# Editing a minibinder against a putative pterin-4-alpha-carbinolamine dehydratase

The target is the putative pterin-4-alpha-carbinolamine dehydratase from Roseiflexus sp.

Target sequence: MATRLSDAEIEERLGDLTGWTRQGNEIRKTFQLPSFPSAIAFVVNVAFLAEAAGHHPDIDIRWRKVTLSLTTHDAGGLTQKDFDLATQIDEIM

Starting minibinder: MKKSMEKKLKELRKEAKEIKKEFEKKRKDGDIDSIIAEAAFALAFILLDELEEELDDEDFDEEVAKQIARQVRVMLKNLKRLVKSMQ

In silico complex, binder last:
């Protein structure tokens, strides 16, 4: 069971990321891709990472904009899993 | 610049074809990993075509080209891992 992070721990980890913001018990980032197929390809690359991690974001696709939202439902908030996956997702770009 | 990206396009196409050849040896009708791989190959080739179109554009945008190339590279890495894990 992943351990829910404190507000201070969340702020620390957000400081290490670029473009991710907190909304309550979630972190979220919107990516803009150069074409619709590249937006879908990005989602597929995210899916490979998520499946390997056993941890999956909510994914919203609006043409060339992809918004990813991460939380750990079982912990009732954010855990290290959310931040680890966010880091891996950023490495795709 | 543009010439460097043309070489990268050739290398990525070659790698994509090599991984696909290994996939064809292992693919099975109705197998979920085979279905996933085929969809990912289709996207990879579409992105390679988009990279080629960008390279032919009079208003060549190197950053767009680099972004497309990075995504293809990540996708091919994932495909190679998936194909390696298939029976």
């Amino acid at each position: 069971m992943a351990t829910r992070l404190s507000d201070a721990e969340i702020e620390e980890r957000l400081g290490d990321l670029t473009g991710w913001t907190r909304q309550g018990n979630e972190i979220r980032k919107t990516f803009q891709l150069p074409s619709f197929p590249s937006a879908i390809a990005f989602v597929v690359n995210v899916a490979f990472l998520a499946e390997a991690a056993g941890h999956h974001p909510d994914i919203d696709i609006r043409w060339r904009k992809v918004t990813l939202s991460l939380t750990t439902h079982d912990a009732g908030g954010l855990t290290q899993k959310d931040f680890d996956l966010a880091t891996q997702i950023d490495e795709i770009m | 610049m543009k010439k460097s990206m043309e070489k990268k396009l050739k290398e990525l196409r070659k790698e994509a074809k090599e991984i696909k050849k290994e996939f064809e040896k292992k693919r099975k009708d109705g197998d979920i990993d085979s279905i996933i791989a085929e969809a990912a190959f289709a996207l990879a080739f579409i992105l390679l075509d988009e990279l080629e179109e960008e390279l032919d554009d009079e208003d060549f945008d190197e950053e767009v080209a680099k972004q497309i190339a990075r995504q293809v590279r990540v996708m091919l890495k994932n495909l190679k891992r998936l194909v390696k894990s298939m029976q």

All structures and binding outcomes here are computational predictions, and none has been measured.

## The face against the target's helix

The first mutant, L47F with N78D, is predicted to be harmful. In the starting design, our parent, L47 on binder helix 2 rests against target S38 and A41, while N78 on helix 3 meets target F48. The mutant has no reliable placement, so its contacts are unknown. A phenyl ring may be too bulky at 47, or a carboxylate may sit poorly beside the target's aromatic ring. Neither edit is kept.

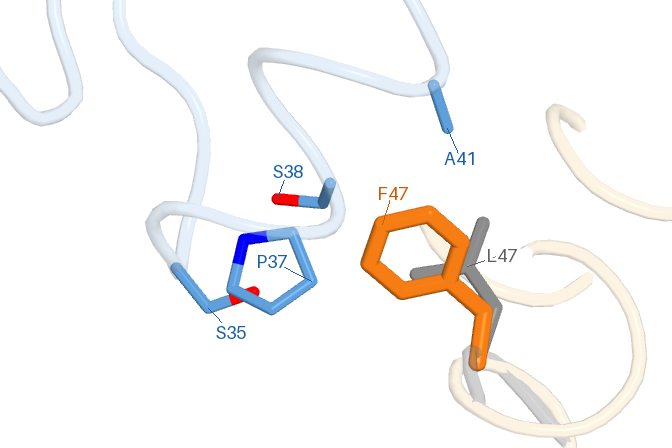
L47F is laid onto the parent's pose, with the old side chain gray, the new one orange and target S35, P37, S38 and A41 blue. Throughout, dashed lines are the polar contacts of just the one model drawn; the text follows the consensus of the predictions, so the two can differ.

Combining I36T, L47P and Q71N is also predicted to be harmful, and the parent stays. Binder I36 touches target F48, and binder Q71 hydrogen-bonds to the backbone of target F42 and, through its own backbone, to target N45. No convincing complex emerges after the edits. Proline is a natural suspect because it disrupts helices, though the shorter asparagine could also fall short of the target backbone.

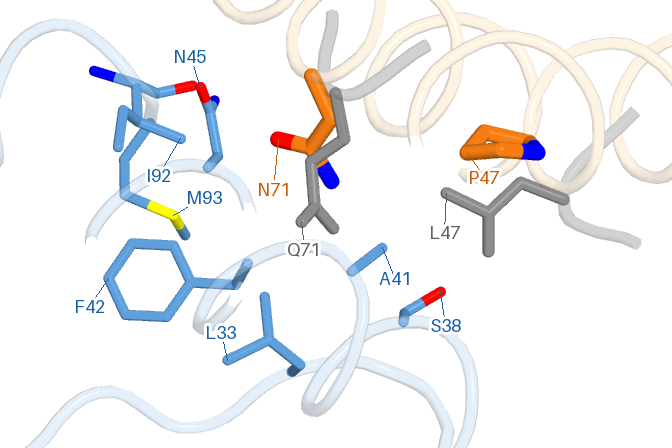
Q71N and L47P are shown with target S38, A41, F42 and N45.

I36L plus Q67D is predicted to be harmless, but brings no gain and is not carried forward. Binder position 36 loses its contact with target F48, position 67 moves from target M93 to P34, and binder R70 drops its hydrogen bond to the target M93 backbone. These contacts therefore look dispensable, or at least replaceable.

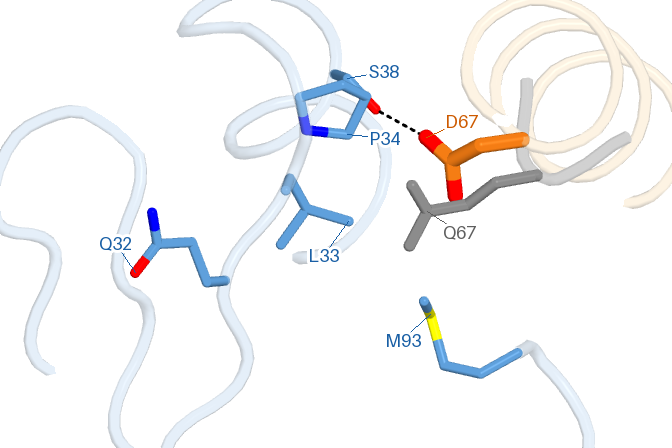
Q67D appears beside target L33, P34 and M93.

## Target S35 and the neighbouring helix

The prediction for E50T with L82I is harmful, so both are dropped. Binder E50 hydrogen-bonds to target S35, whereas binder L82 only grazes target F48. The mutant's binding mode is uncertain, but a plausible cost is that threonine lacks glutamate's reach toward the serine.

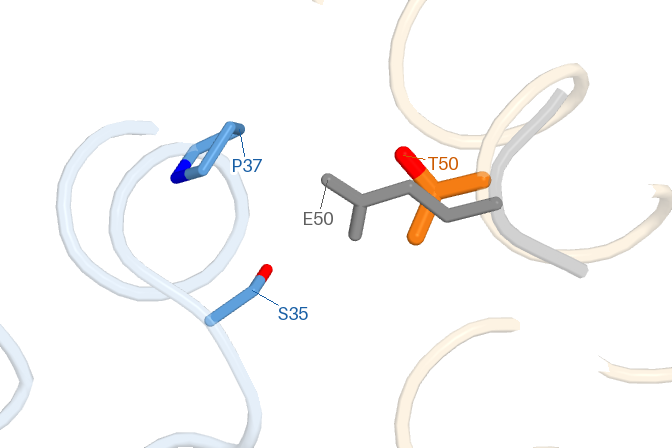
E50T is shown near target S35 and P37.

Pairing E50T with Q71H is likewise predicted to be harmful and leaves the parent unchanged. This alters the side chains that bond to target S35 and the target F42 backbone, and the binder can no longer be placed with confidence. Histidine can form hydrogen bonds, but its rigid ring may not present them where glutamine does.

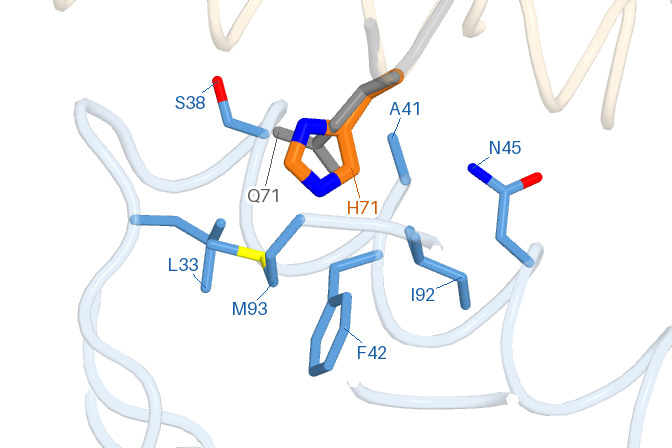
Q71H is drawn among target S38, F42, N45 and M93.

V64I with M75I is predicted to be harmful and is set aside. In the parent, V64 touches target P34, and M75 lies across target A41, V44 and N45. There is no trustworthy mutant complex to compare. Isoleucine branches close to the backbone, so it may fit against the target helix less easily than flexible methionine.

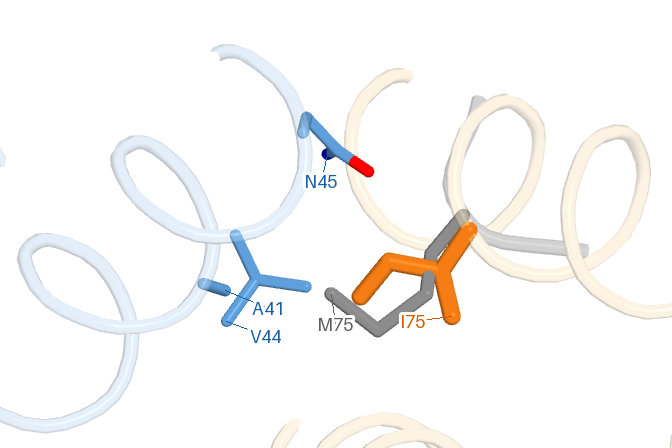
M75I faces target A41, V44 and N45.

The triple mutant L43W, E50H and M75I comes out as harmful in the prediction, and the parent stands. Binder L43 normally makes hydrophobic contact with target I40 and V44, next to the patch that binder M75 covers. Tryptophan could crowd that surface, while histidine could lose the bond to target S35. With no settled pose, the blame cannot be divided.

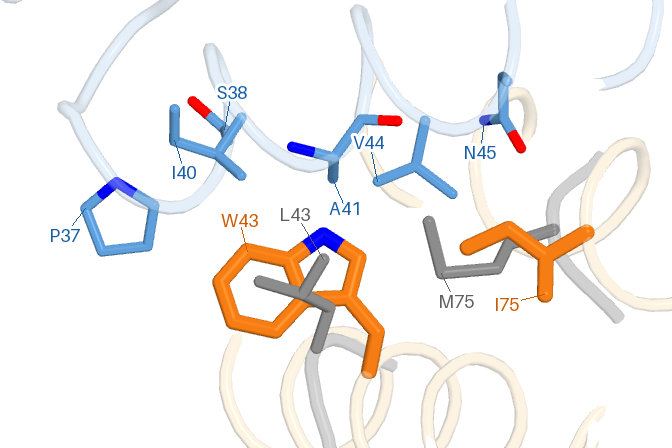
L43W and M75I are shown against target I40, A41, V44 and N45.

## The edge at target P34 and M93

Together, D59N, Q67M and I68L are predicted to be very helpful, and this mutant becomes the parent. Binder Q67 touched target M93, but M67 reaches both M93 and P34. Binder L68 settles against target P34, which I68 only brushed. Loop position 59 has no lasting target contact in either form.

Elsewhere, binder L47 gains contact with target P37, and the binder M75 backbone gains a hydrogen bond to target N45. Proline and methionine offer nonpolar surfaces, so covering them with well-shaped hydrophobic side chains may seat the whole binder better. The credit belongs to the set, since no edit is tested alone.

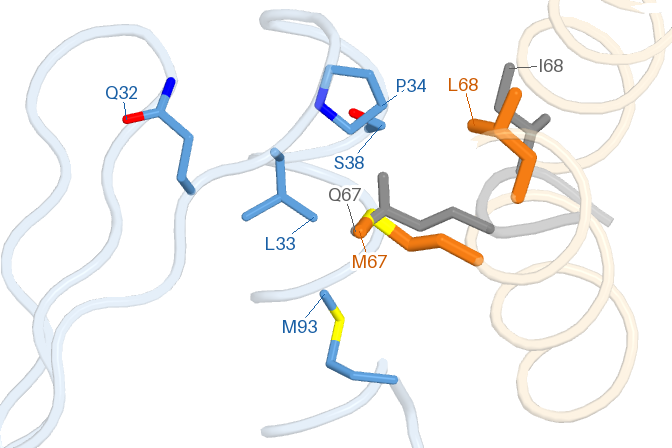
Q67M and I68L are shown with target L33, P34 and M93.

D56N with R70K is predicted to be harmless, leaving the parent as it is. Binder position 56 stays off the target. Like the arginine it replaces, K70 lies against target I92 and M93 and hydrogen-bonds to the M93 backbone. A long aliphatic stem ending in a donor seems sufficient here.

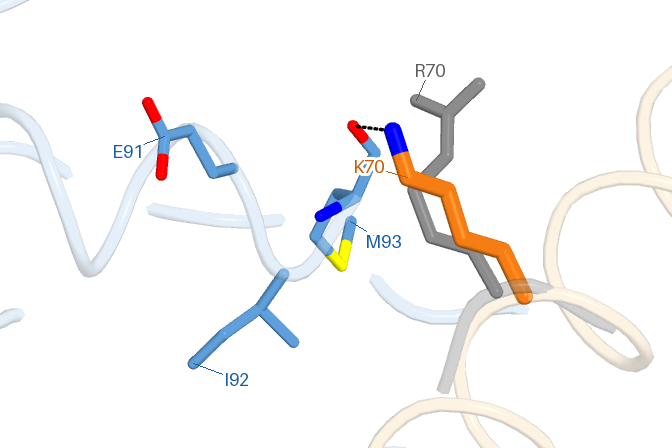
R70K sits beside target E91, I92 and M93.

## The centre around target N45 and its flanks

A40T and M75L are predicted to be helpful as a pair, and both join the parent. Binder T40 now skims target V44 and F48, where alanine had no steady contact. Binder L75 touches only target N45, giving up methionine's contacts with target A41 and V44 and the backbone bond to N45.

The polar contacts also rearrange. Binder N78 gains a hydrogen bond to target N45, and binder Q71 trades the target F42 backbone for the side chain and backbone of S38. Binder L43 and L47 lose contact with target A41 and S38, respectively. The new hydrogen bonds may outweigh the lost packing, although neither edit can be singled out.

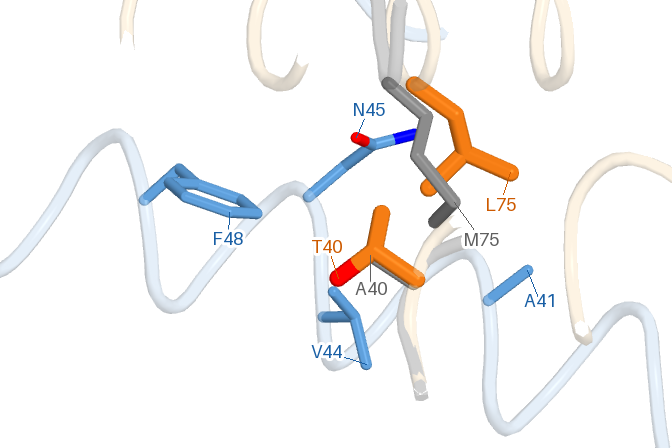
M75L and A40T are drawn with target A41, V44, N45 and F48.

The mutant carrying L47M, R70Y and Q71I is predicted to be very harmful and is discarded. Several contacts are actually added: binder M47 reaches target S38, binder Y70 touches target I92 and bonds to the E91 backbone, and binder L75 picks up target V44 and a backbone bond to N45.

However, binder I71 cannot make side-chain hydrogen bonds. It keeps its backbone bond to target N45 and leans on A41, but loses the bonds to S38. Both it and binder M67 also leave target M93. Losing the glutamine is a plausible cause, and the added contacts evidently do not ensure better predicted binding.

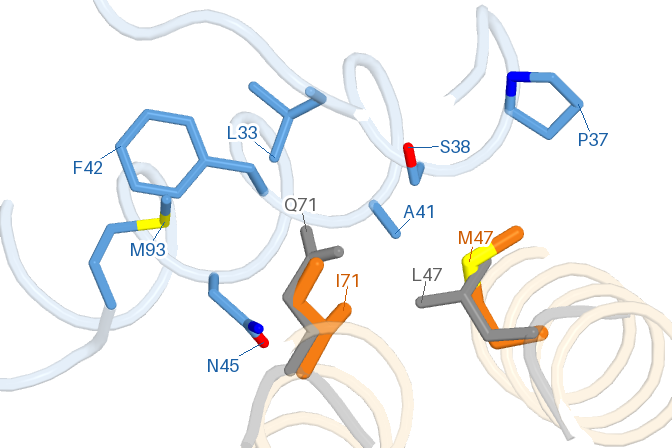
Q71I and L47M appear with target P37, S38, A41 and N45.

E22K plus V64A is predicted to be harmless, and neither is adopted here. Binder position 22 is on helix 1 and makes no steady target contact. Binder A64 touches target P34 as valine does, which suggests a methyl group is enough.

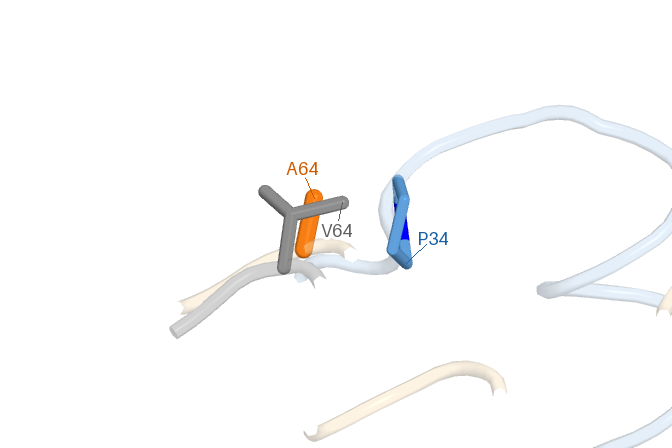
V64A is shown next to target P34.

For E50R, L68Q and L75F, the predicted effect is very harmful, so the parent is retained. The original binder residues bond to target S35, cover P34 and touch N45, respectively, and the mutant has no dependable pose. Each edit carries a chemical risk: reversed charge at 50, a polar amide against proline at 68, and a large ring at 75.

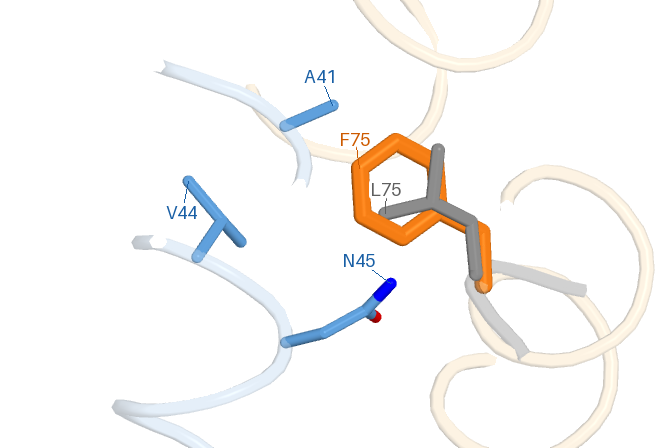
L75F is drawn opposite target A41, V44 and N45.

## The target's P34 loop and the start of its helix

F41L, V64A and K77E are predicted to be helpful in combination, and all three enter the parent. Binder positions 41 and 77 have no steady target contact before or after, and A64 still touches target P34. The contact changes are elsewhere. Binder L43 gains target P37 and A41, and binder L47 regains target S38, while binder M67 leaves target M93 and binder Q71 loses its bonds to target S38.

The edited residues' own contacts do not explain the gain. V64A was neutral alongside E22K, so an indirect effect of the other edits is possible. The bonds to target S38 also appear not to be essential in themselves.

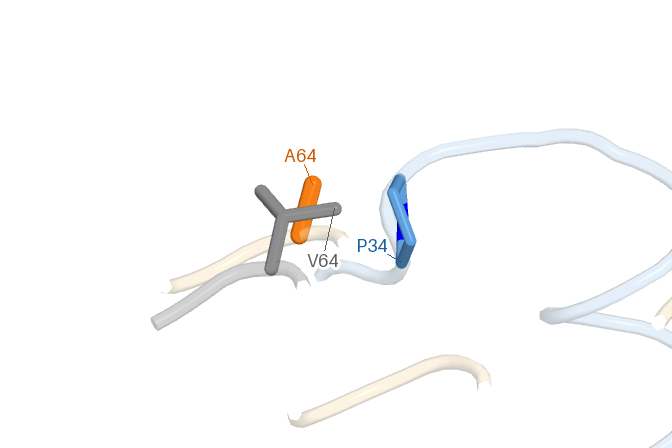
V64A is viewed against target P34.

E50Y with A64L and V74G is predicted to be very harmful and is not kept. The parent's E50 bonds to target S35 and lies against P37, its A64 meets target P34, and its V74 contacts target N45 and I92. The mutant cannot be positioned reliably. Tyrosine may not fit where glutamate does, and glycine both removes a packing side chain and tends to weaken a helix.

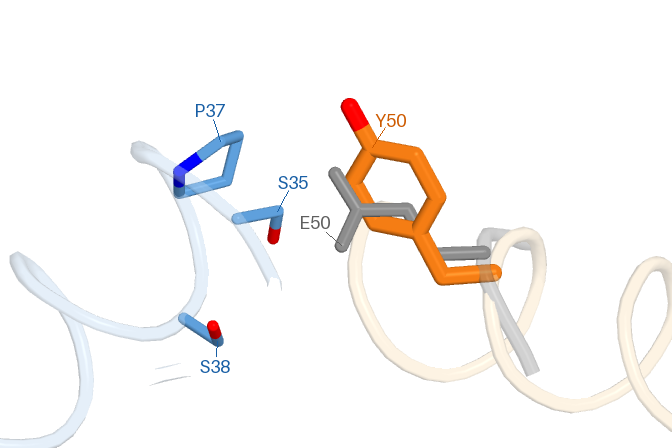
E50Y is shown with target S35, P37 and S38.

Making T40N, L47Y and N78L together is also predicted to be very harmful, and the parent holds. Binder T40 only skims target V44 and F48, but binder L47 nestles among target P37, S38 and A41, and binder N78 bonds to target N45 beside F48. The new contacts are uncertain. Tyrosine may be too large at 47, and leucine at 78 has no amide with which to hydrogen-bond.

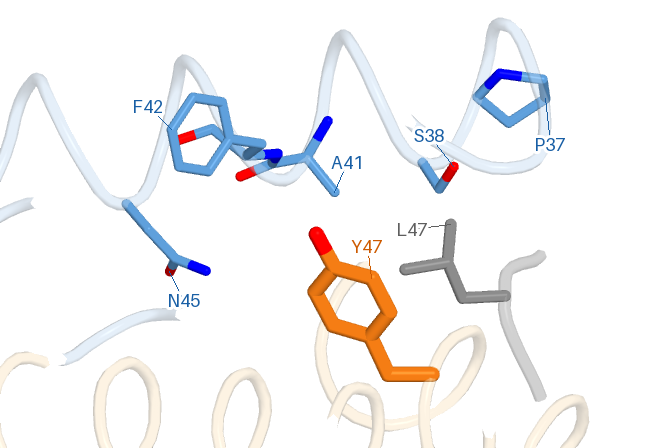
L47Y is drawn near target P37, S38 and A41.

The combination of E50D, A64V and M67R is predicted to be very harmful and is rejected. In the parent, E50 engages target S35 and P37, A64 touches target P34, and M67 covers target L33 and P34. No credible pose remains for the mutant. Valine at 64 served in earlier parents, so suspicion falls more on aspartate's shorter reach or on arginine beside a nonpolar patch. Charge alone is a weak explanation at 67, since aspartate was tolerated there earlier.

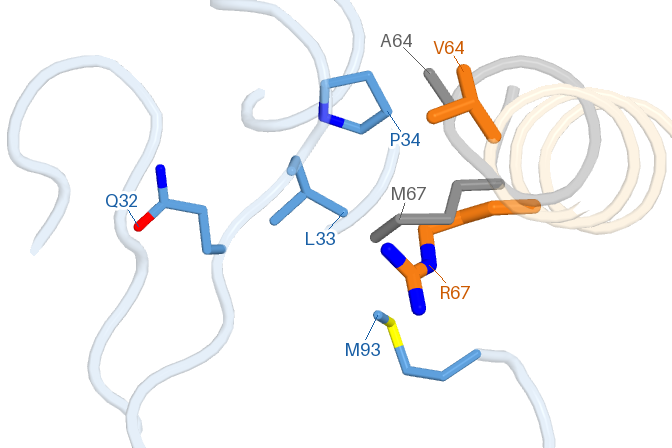
M67R and A64V are shown beside target L33, P34 and M93.

## What this target wants from a binder

The best design carries A40T, F41L, D59N, V64A, Q67M, I68L, M75L and K77E. It is predicted to bind far better than the start, with a confidently modelled interface.

Final sequence: MKKSMEKKLKELRKEAKEIKKEFEKKRKDGDIDSIIAEATLALAFILLDELEEELDDENFDEEAAKMLARQVRVLLENLKRLVKSMQ

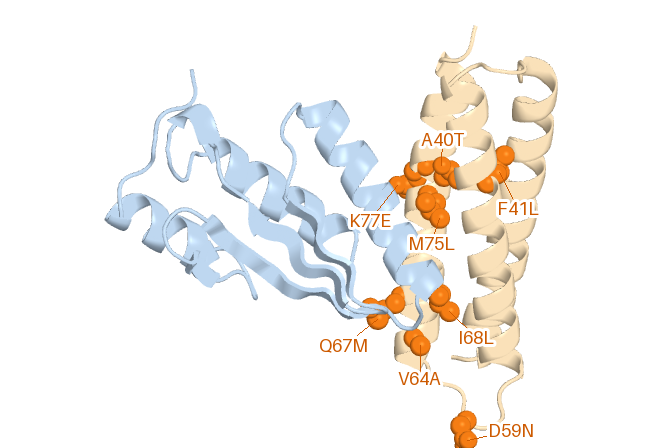
The whole final complex shows the target in pale blue and the binder in pale orange, with side chains that differ from the start as orange spheres.

The predictions favor medium-sized aliphatic side chains along the target helix from P37 to N45, supplied by binder L43, I46, L47, V74 and L75. Around target P34 they favor binder M67 and L68, which arrived with the largest gain, and a small residue at 64.

They also favor keeping the binder's polar contacts. E50 reaches target S35, Q71 bonds to target N45 and the I92 backbone, and N78 bonds to target N45 while resting on F48. Q71 changes partners between models, so its versatile amide may matter more than any particular bond. At binder position 70, either arginine or lysine can reach the backbone at the target's C-terminal end.

The predictions argue against aromatic rings at binder positions 43, 47 and 75, isoleucine at 75, and proline or glycine within the contacting helices. Every mutant that replaces binder L47, E50, Q71 or N78 is predicted to be harmful. Those edits always came with others, so their individual costs are uncertain, but these are the residues to preserve first.